The starting design was a 71-residue minibinder directed at an IS200/IS605 family transposase from Candidatus Cloacimonadota. All structures and binding effects described here are computed estimates that only experiments could confirm.

Target sequence: MPKHSLKICWFHIIWSTKNRIPFFQDKKKCVQVTKIIKNICLENNIYFKIGHINPEHIHILVDLPVDLTIKRMMQLIKGISSHTINESLMFKQKFSWARGYAAFSVSESQLDKVIHYIKNQDEHHRRMSFREEWELFCRKYLETVKTVKVATSSKIPPDESGG

Starting binder sequence: DEHEFIFKFLVRLGDVEMVARGNTARFFDDDGTELTFDEFKDAVREDAGDDDPDVEDYLEELEKLVDELLA

Structure prediction before any mutation:
């Protein structure tokens, strides 16, 4: 057993295909790419909890190991997966990811909500574009920060027992 | 405590990144050089060129977030 307490660093990560080209309309290819990403995570001690591949963007939930930065982890995942996809000739045209990603830390209290959100991606995207999802996540971060501040303030009750 | 959980939101666009932690937001290039928000936005626009017509909408939402965090 390690002699230090373990930290679990959950991140919900979202990124897209280049120019949001919907490469992933075929679910068989989604399964193949999920396997590629899971193998990259396994080889790099990144714990892969769940993922979902939409036609033009990807969600994963991972536990980031203490010896990797988010930047390095995403370089590994995106770089190796795009290479593997192209080497396998999965698509007629060259596959590329967009040059970016968003990563959100996930507290233990929010973990089940995030897992359910990723599991239900097909339902979410009947009514929500990727652009709208981006707006939602920016707002959700702000609300999370504000909620923590409000909860911390309300834990200090006024002195009502006075005298 | 250095091990306490801190809410993070990291956005990488091209060769630059925003790191929001709690009520702060900071911006960096690949060399680790800190950027102003305006420099970050300019770099994102240069990377996107004409290929992503939604880039201004992404940046608009980030600006709203940054303004609210620093308020």
């Amino acid at each position: 057993m390690p002699k230090h307490s373990l930290k679990i660093c959950w991140f919900h990560i979202i990124w897209s295909t280049k120019n949001r080209i919907p490469f992933f309309q075929d679910k068989k290819k989604c399964v193949q790419v999920t396997k590629i990403i899971k193998n990259i995570c396994l080889e790099n001690n990144i714990y892969f909890k769940i993922g979902h591949i939409n036609p033009e963007h990807i969600h994963i939930l991972v536990d980031l190991p203490v010896d990797l930065t988010i930047k390095r982890m995403m370089q590994l995942i995106k770089g190796i997966s795009s290479h593997t996809i192209n080497e396998s000739l999965m698509f007629k045209q060259k596959f590329s990811w967009a040059r970016g990603y968003a990563a959100f830390s996930v507290s233990e209290s929010q973990l089940d909500k995030v897992i359910h959100y990723i599991k239900n991606q097909d339902e979410h995207h009947r009514r929500m574009s990727f652009r709208e999802e981006w707006e939602l996540f920016c707002r959700k971060y702000l609300e999370t920060v504000k909620t923590v501040k409000v909860a911390t303030s309300s834990k200090i009750p006024p002195d009502e027992s006075g005298g | 405590d250095e091990h306490e959980f801190i809410f993070k939101f990291l956005v990488r666009l091209g060769d630059v990144e925003m790191v929001a932690r709690g009520n702060t937001a900071r911006f960096f290039d690949d060399d680790g050089t800190e950027l102003t928000f305006d420099e970050f936005k300019d770099a994102v626009r240069e990377d996107a060129g004409d290929d992503d017509p939604d880039v201004e909408d992404y940046l608009e939402e980030l600006e709203k977030l940054v303004d609210e965090l620093l308020a």

The binder's first strand, Lys8 to Arg12, paired with the target strand running from Tyr101 to Ser105. Its second helix lay against the target helix bearing Arg131, Trp134 and Tyr141, and several of its aspartates formed salt bridges with target Arg20, Lys71, Arg99 and Arg131. Each trial was compared with the baseline, the best design up to that point.

Trial 1 put methionine in place of Phe5 and tyrosine in place of Asp15. Once these edits were introduced, the predicted interaction weakened sharply. Binder loop residue Phe5 had rested on target Ser105, and Asp15, in another loop, had formed a salt bridge with target Arg99. The variant could not be placed reliably on the target, and neither edit could be singled out.

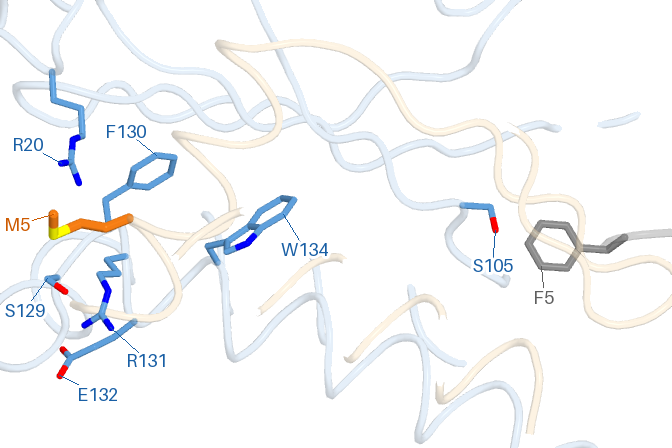
Methionine in place of Phe5, laid onto the baseline pose with target Ser105, Arg131 and Trp134 among the residues drawn; close-ups show old side chains in gray, new ones in orange and target residues in blue. Here and below, any dashes link polar atoms that lie close in one sampled model; the text follows the consensus of the predictions, so the two can differ.

For the trial 2 variant, with tryptophan in place of Gly14 and serine in place of Asp15, predicted affinity fell far below the baseline. These adjacent loop residues had held target Arg99 through a backbone hydrogen bond and a salt bridge, respectively. No dependable binding mode emerged, perhaps because the loop had gained bulk and lost its charge.

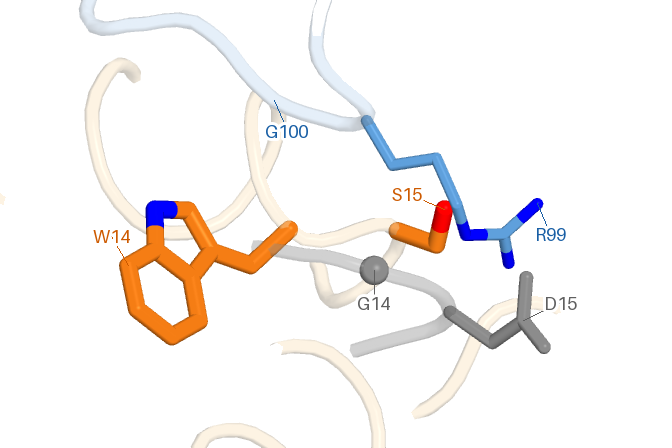
Tryptophan in place of Gly14 and serine in place of Asp15, laid onto the baseline pose beside target Arg99 and Gly100.

According to the structural model, trial 3, with tryptophan in place of Asp15 and glutamate in place of Asp57, greatly decreased binding. Asp57, in the binder's second helix, had paired with target Arg131, and glutamate retained its charge. The pose was again unresolved. Loss of Asp15 was common to these three trials, which suggested that its salt bridge mattered, although it was never edited alone.

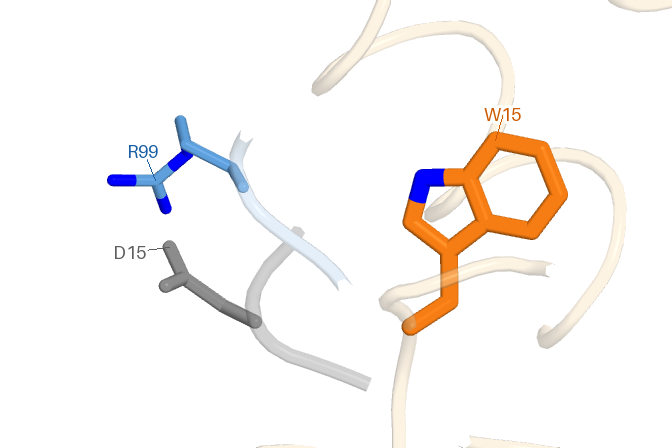
Tryptophan in place of Asp15, laid onto the baseline pose beside target Arg99.

In trial 4, with phenylalanine in place of Asp57, predicted affinity increased. The ring gave up the salt bridge but stayed against target Arg131 and also reached Trp134, while binder Arg21 gained a backbone hydrogen bond to target Tyr141. Covering the arginine's flat side chain and the neighbouring indole apparently outweighed an ion pair. This variant became the baseline.

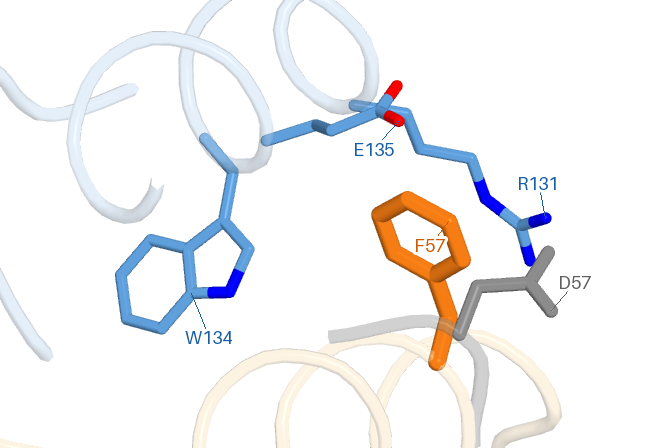
Phenylalanine in place of Asp57, with target Arg131, Trp134 and Glu135.

Trial 5 placed leucine at Lys8, and predicted binding was essentially preserved. Both residues touched target Phe11 and made the same hydrogen bonds to target Ser105. Because those bonds came from the binder strand's backbone, the side chain probably mattered little. The edit was not retained.

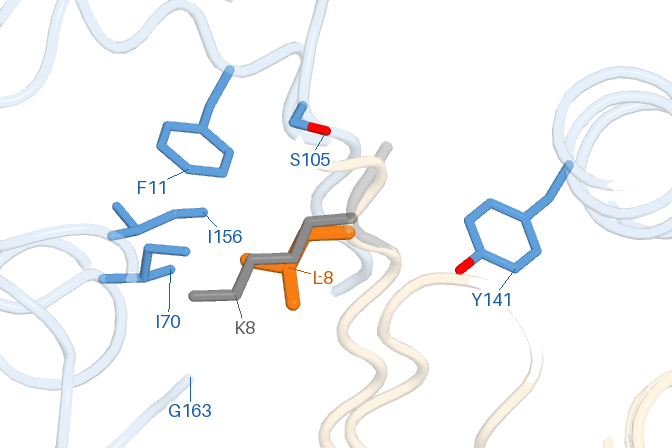
Leucine in place of Lys8, with target Phe11, Ile70 and Ser105.

For trial 6, with alanine in place of Phe9 and asparagine in place of Asp50, the predicted effect on binding was positive. Phe9, in the binder's first strand, had contacted target Phe104, Phe137, Cys138 and Tyr141, whereas alanine touched only Tyr141. Binder loop position 50 had no stable contact before or after. Elsewhere, binder Phe5, Val11 and Tyr58 gained packing on target Ser105, Ala102 and Arg20, respectively. The smaller residue may have let the binder settle better, but the edits were not separated. Both entered the baseline.

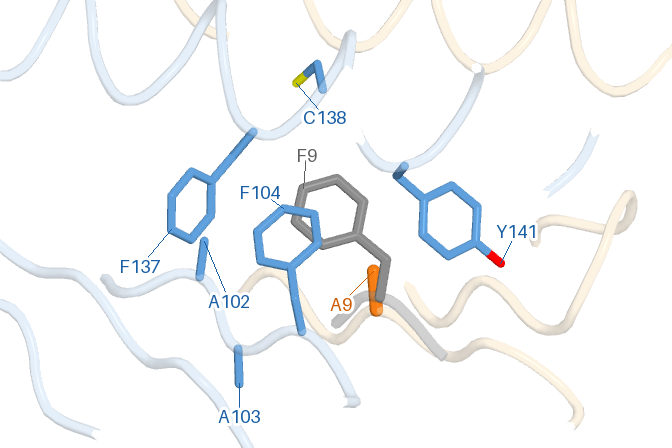
Alanine in place of Phe9, with target Phe104, Phe137, Cys138 and Tyr141.

Once trial 7 introduced aspartate in place of Gly14, the modelled interaction weakened greatly. The aspartate formed a salt bridge with target Arg99, but the backbone hydrogen bond to that residue disappeared. The binder shifted, and its Phe5 and Phe7 lost contacts at the other end of the strand. Together with trial 2, this suggested that the loop needed glycine's small size or backbone freedom.

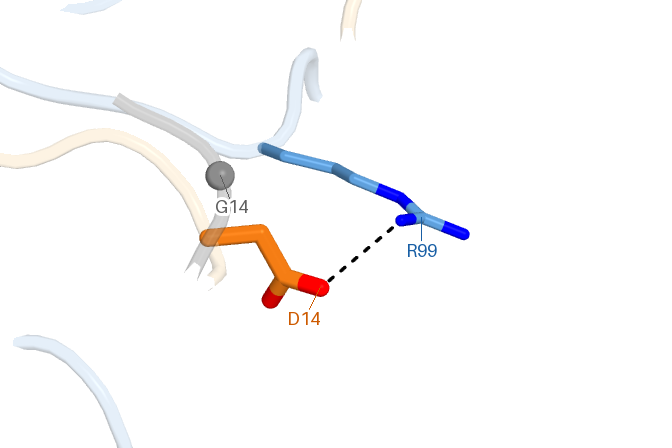
Aspartate in place of Gly14, with target Arg99.

For the trial 8 variant, with glutamate in place of Asp30 and serine in place of Tyr58, computed affinity fell steeply. Binder loop position 30 exchanged its salt bridge with target Lys71 for a backbone hydrogen bond. Tyr58, in the second helix, had packed against target Arg20, Phe130, Arg131 and Trp134, hydrogen-bonding to Arg20 and Trp134. Serine only grazed Trp134, and the binder moved. Emptying this site was the likelier cause, though it was not isolated.

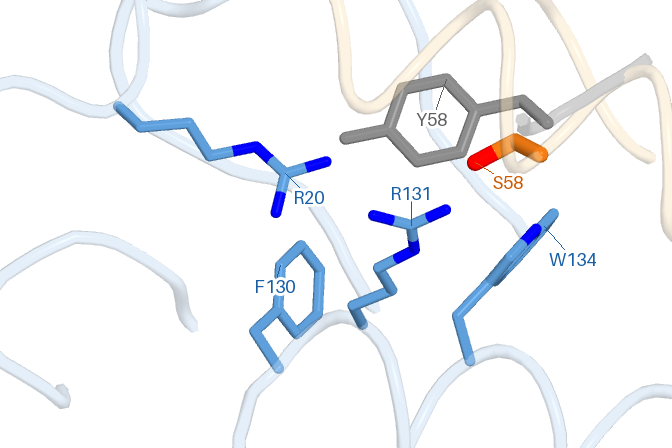
Serine in place of Tyr58, with target Arg20, Phe130, Arg131 and Trp134.

According to the model, proline in place of Phe7 increased binding in trial 9. This binder loop residue kept its backbone hydrogen bond to target Tyr141 and its contact with Thr144, but traded Ser107 and Val148 for packing on Tyr141 and Val145. Binder Glu2 gained a hydrogen bond to the backbone of target Ser109. The compact, rigid ring may have steadied the approach to the first strand. The edit was carried forward.

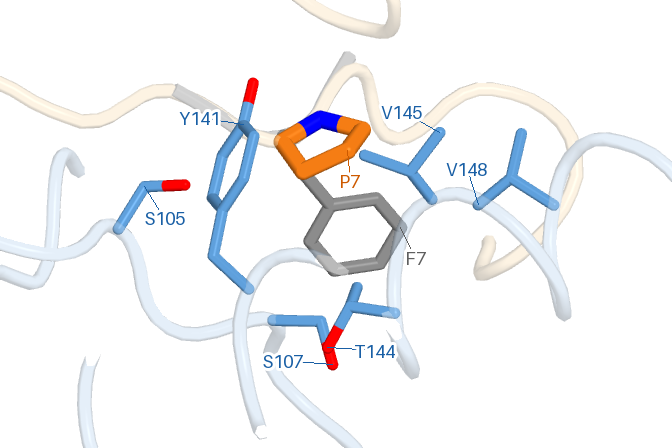
Proline in place of Phe7, with target Tyr141, Thr144, Val145 and Val148.

In trial 10, with valine in place of Arg12, predicted affinity was roughly maintained. Valine kept the binder strand's backbone bond and packing with target Tyr101 and removed a positive charge near target Lys71. That lysine switched partners from binder Asp30 to Glu17, so the changes may have offset one another. The baseline stood.

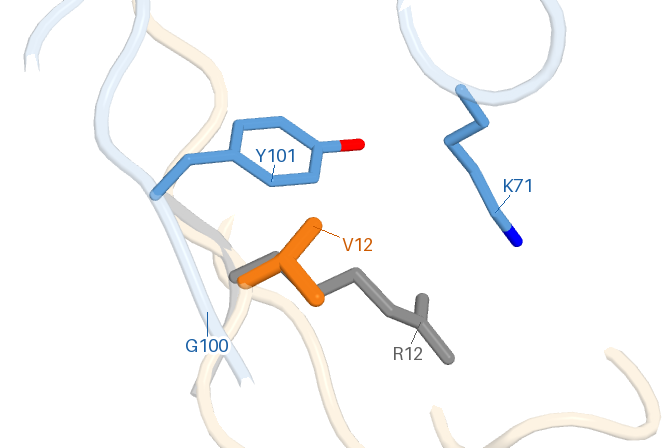
Valine in place of Arg12, with target Lys71, Gly100 and Tyr101.

Trial 11 carried leucine in place of Ala9, and modelled binding was about the same. Leucine added target Phe104 to the Tyr141 contact, while binder Glu2 lost its hold on target Ser107 and Ser109. The position evidently tolerated a medium aliphatic side chain without net benefit, and alanine was kept.

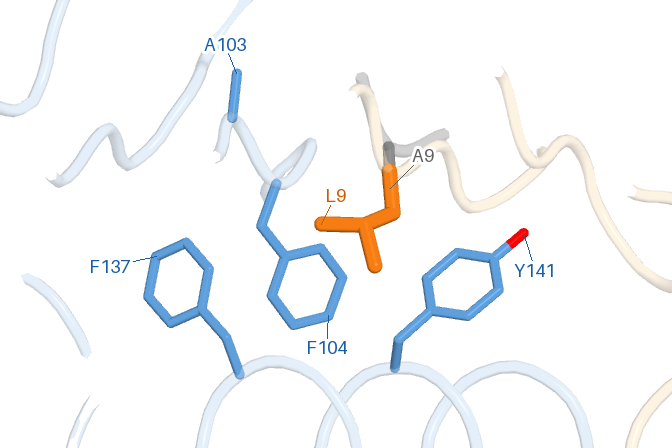
Leucine in place of Ala9, with target Phe104, Phe137 and Tyr141.

For trial 12, with tyrosine in place of Pro7 and glutamine in place of Asp47, the binding prediction was strongly negative. Tyrosine retained the contacts with target Tyr141 and Thr144 but not Val145. In the binder's first helix, neutral glutamine lost the salt bridge to target Arg99 and hardly reached it. Either edit could have contributed.

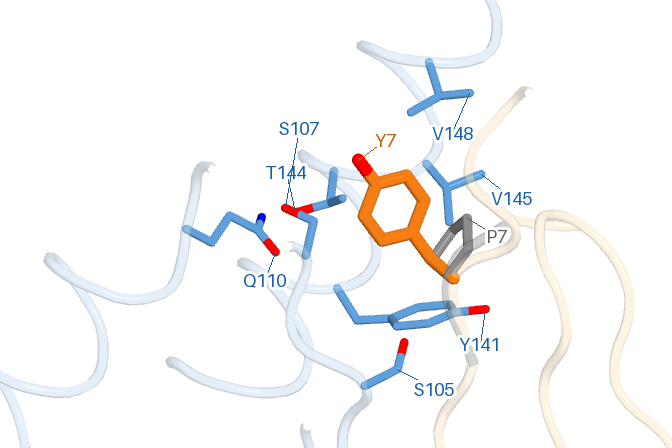
Tyrosine in place of Pro7, with target Tyr141, Thr144 and Val145.

Once trial 13 introduced aspartate in place of Glu17 and glutamate in place of Asp47, the predicted interaction persisted nearly unaltered. Position 17, in the binder's second strand, went from brushing target Lys71 to forming a salt bridge with it. Glu47 kept the bridge to target Arg99, suggesting that either acid could serve there. Neither edit was adopted.

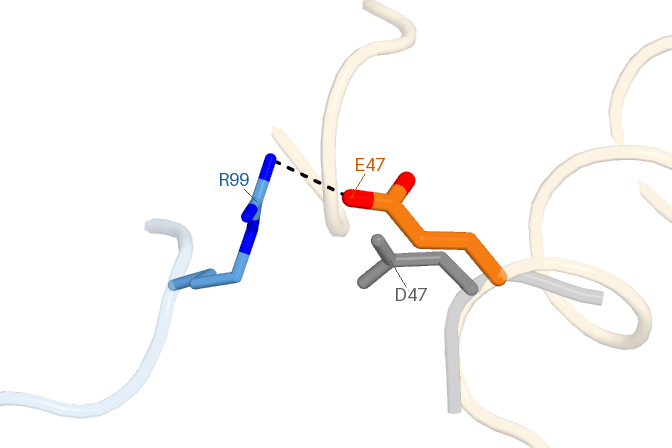
Glutamate in place of Asp47, with target Arg99.

For the trial 14 variant, with leucine in place of Pro7, predicted affinity fell. Leucine packed against the same target residues, Tyr141, Thr144 and Val145, but lost the backbone hydrogen bond to Tyr141, and binder Glu2 released target Ser107 and Ser109. New hydrogen bonds elsewhere did not compensate. Proline's advantage therefore seemed to lie in backbone shape more than in hydrophobic contact.

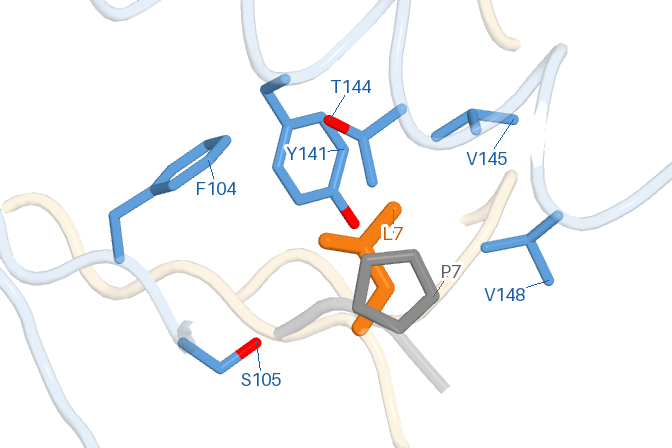
Leucine in place of Pro7, with target Tyr141, Thr144 and Val145.

According to the model, phenylalanine in place of Gly22 decreased binding in trial 15. The binder loop kept its backbone hydrogen bond to target Tyr141 and gained packing on Val145, Val148 and Lys149. Binder Glu2 lost its contacts, but it had also done so without penalty in trial 11, so the contacts did not readily explain the decline.

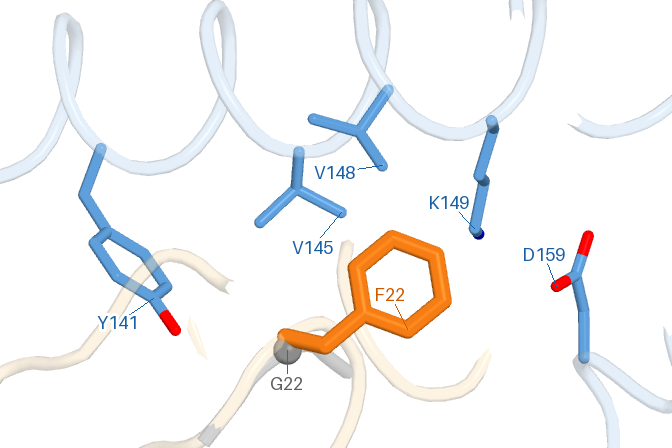
Phenylalanine in place of Gly22, with target Tyr141, Val145, Val148 and Lys149.

In trial 16, with glycine in place of Asp51 and phenylalanine in place of Tyr58, computed affinity decreased markedly. Binder loop residue Asp51 had only skimmed target Asn19, and glycine made no lasting contact. Phe58, lacking the hydroxyl, made neither of the tyrosine's hydrogen bonds and lay instead against target Cys138, Tyr141 and Leu142. Binder Val11 and Leu13 also lost packing. The hydroxyl may have fixed the helix in position, although added loop flexibility could not be excluded.

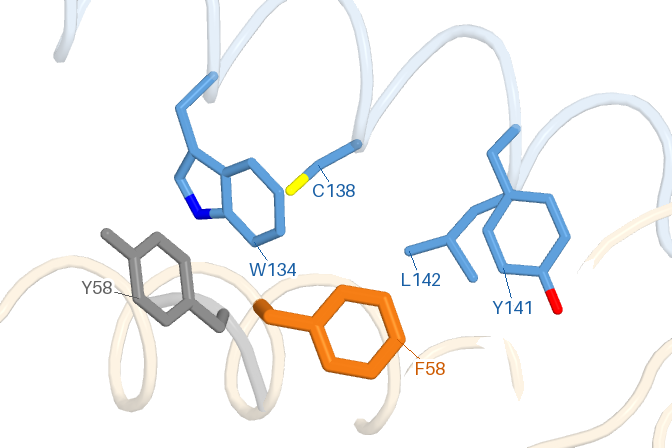
Phenylalanine in place of Tyr58, with the old binder laid onto the new pose, beside target Trp134, Cys138, Tyr141 and Leu142.

Trial 17 put glutamine in place of both Asp30 and Asp52, and predicted binding was diminished. These binder loop residues had formed salt bridges with target Lys71 and Arg20, respectively, and neither glutamine kept a stable contact. The binder shifted, and its Pro7 lost the hydrogen bond to target Tyr141. The charges probably helped orient the binder, but their separate shares were unknown.

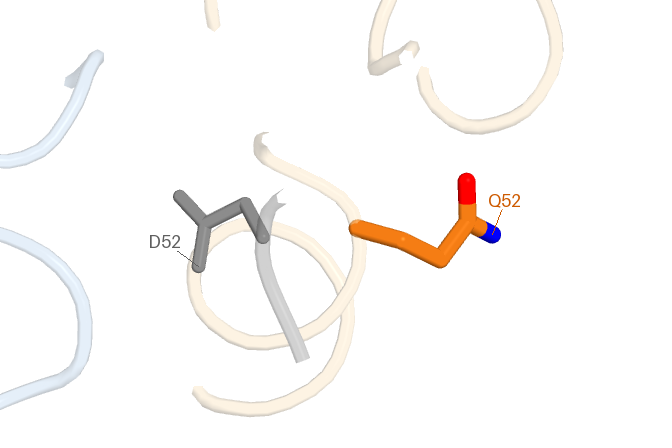
Glutamine in place of Asp52, with the old binder laid onto the new pose and no target residue close enough to be drawn.

For trial 18, with arginine in place of Lys8, the binding prediction was approximately neutral. The backbone hydrogen bonds to target Ser105 were unchanged, as with leucine, again indicating a permissive side-chain position. Lysine was retained.

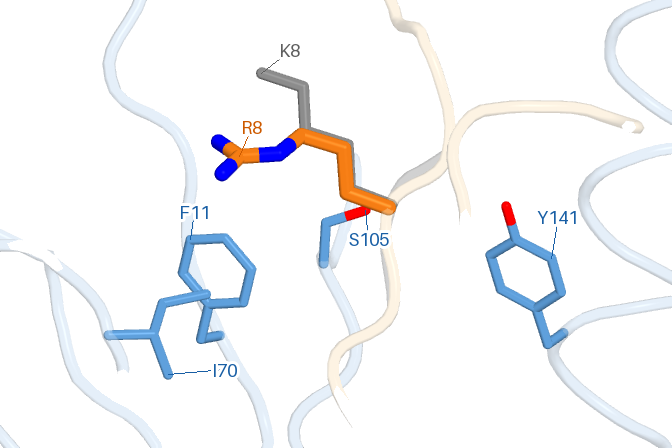
Arginine in place of Lys8, with target Phe11, Ile70 and Ser105.

The best design overall was the trial 9 variant, which carried proline in place of Phe7, alanine in place of Phe9, asparagine in place of Asp50 and phenylalanine in place of Asp57. It was predicted to bind far better than the starting design, with a confidently modelled interface.

Final binder sequence: DEHEFIPKALVRLGDVEMVARGNTARFFDDDGTELTFDEFKDAVREDAGNDDPDVEFYLEELEKLVDELLA

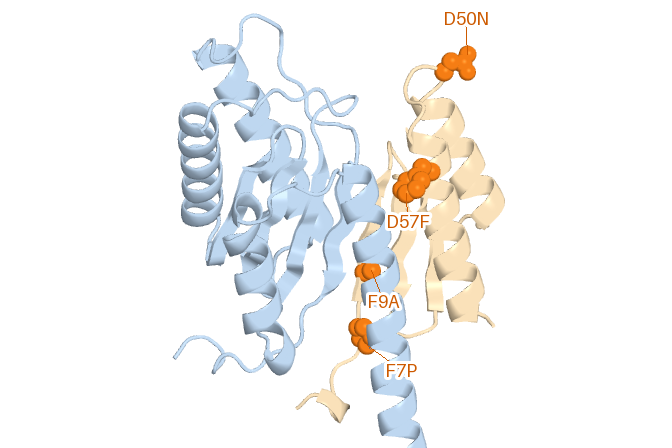
The whole final complex, with the target in pale blue, the binder in pale orange and side chains that differ from the start as orange spheres.

The predictions favored a binder whose first strand paired with target Tyr101 to Ser105, with proline at position 7 and alanine or leucine at position 9. Side chains at positions 8 and 12 were more forgiving, as their backbones supplied the pairing. In the second helix, the preferred residues were phenylalanine at 57, against target Arg131, and tyrosine at 58, between target Arg20 and Trp134. Binder Leu62, Leu65 and Leu69, which were never varied, covered the hydrophobic surface from target Trp134 to Val145.

Around this core, the predictions favored acids at binder positions 15 and 47 for target Arg99, at 30 for Lys71 and at 52 for Arg20, although that evidence came from paired edits. They argued against neutralizing those acids, replacing Tyr58, or adding side chains at Gly14 and Gly22, even where a new side chain supplied a salt bridge or extra packing.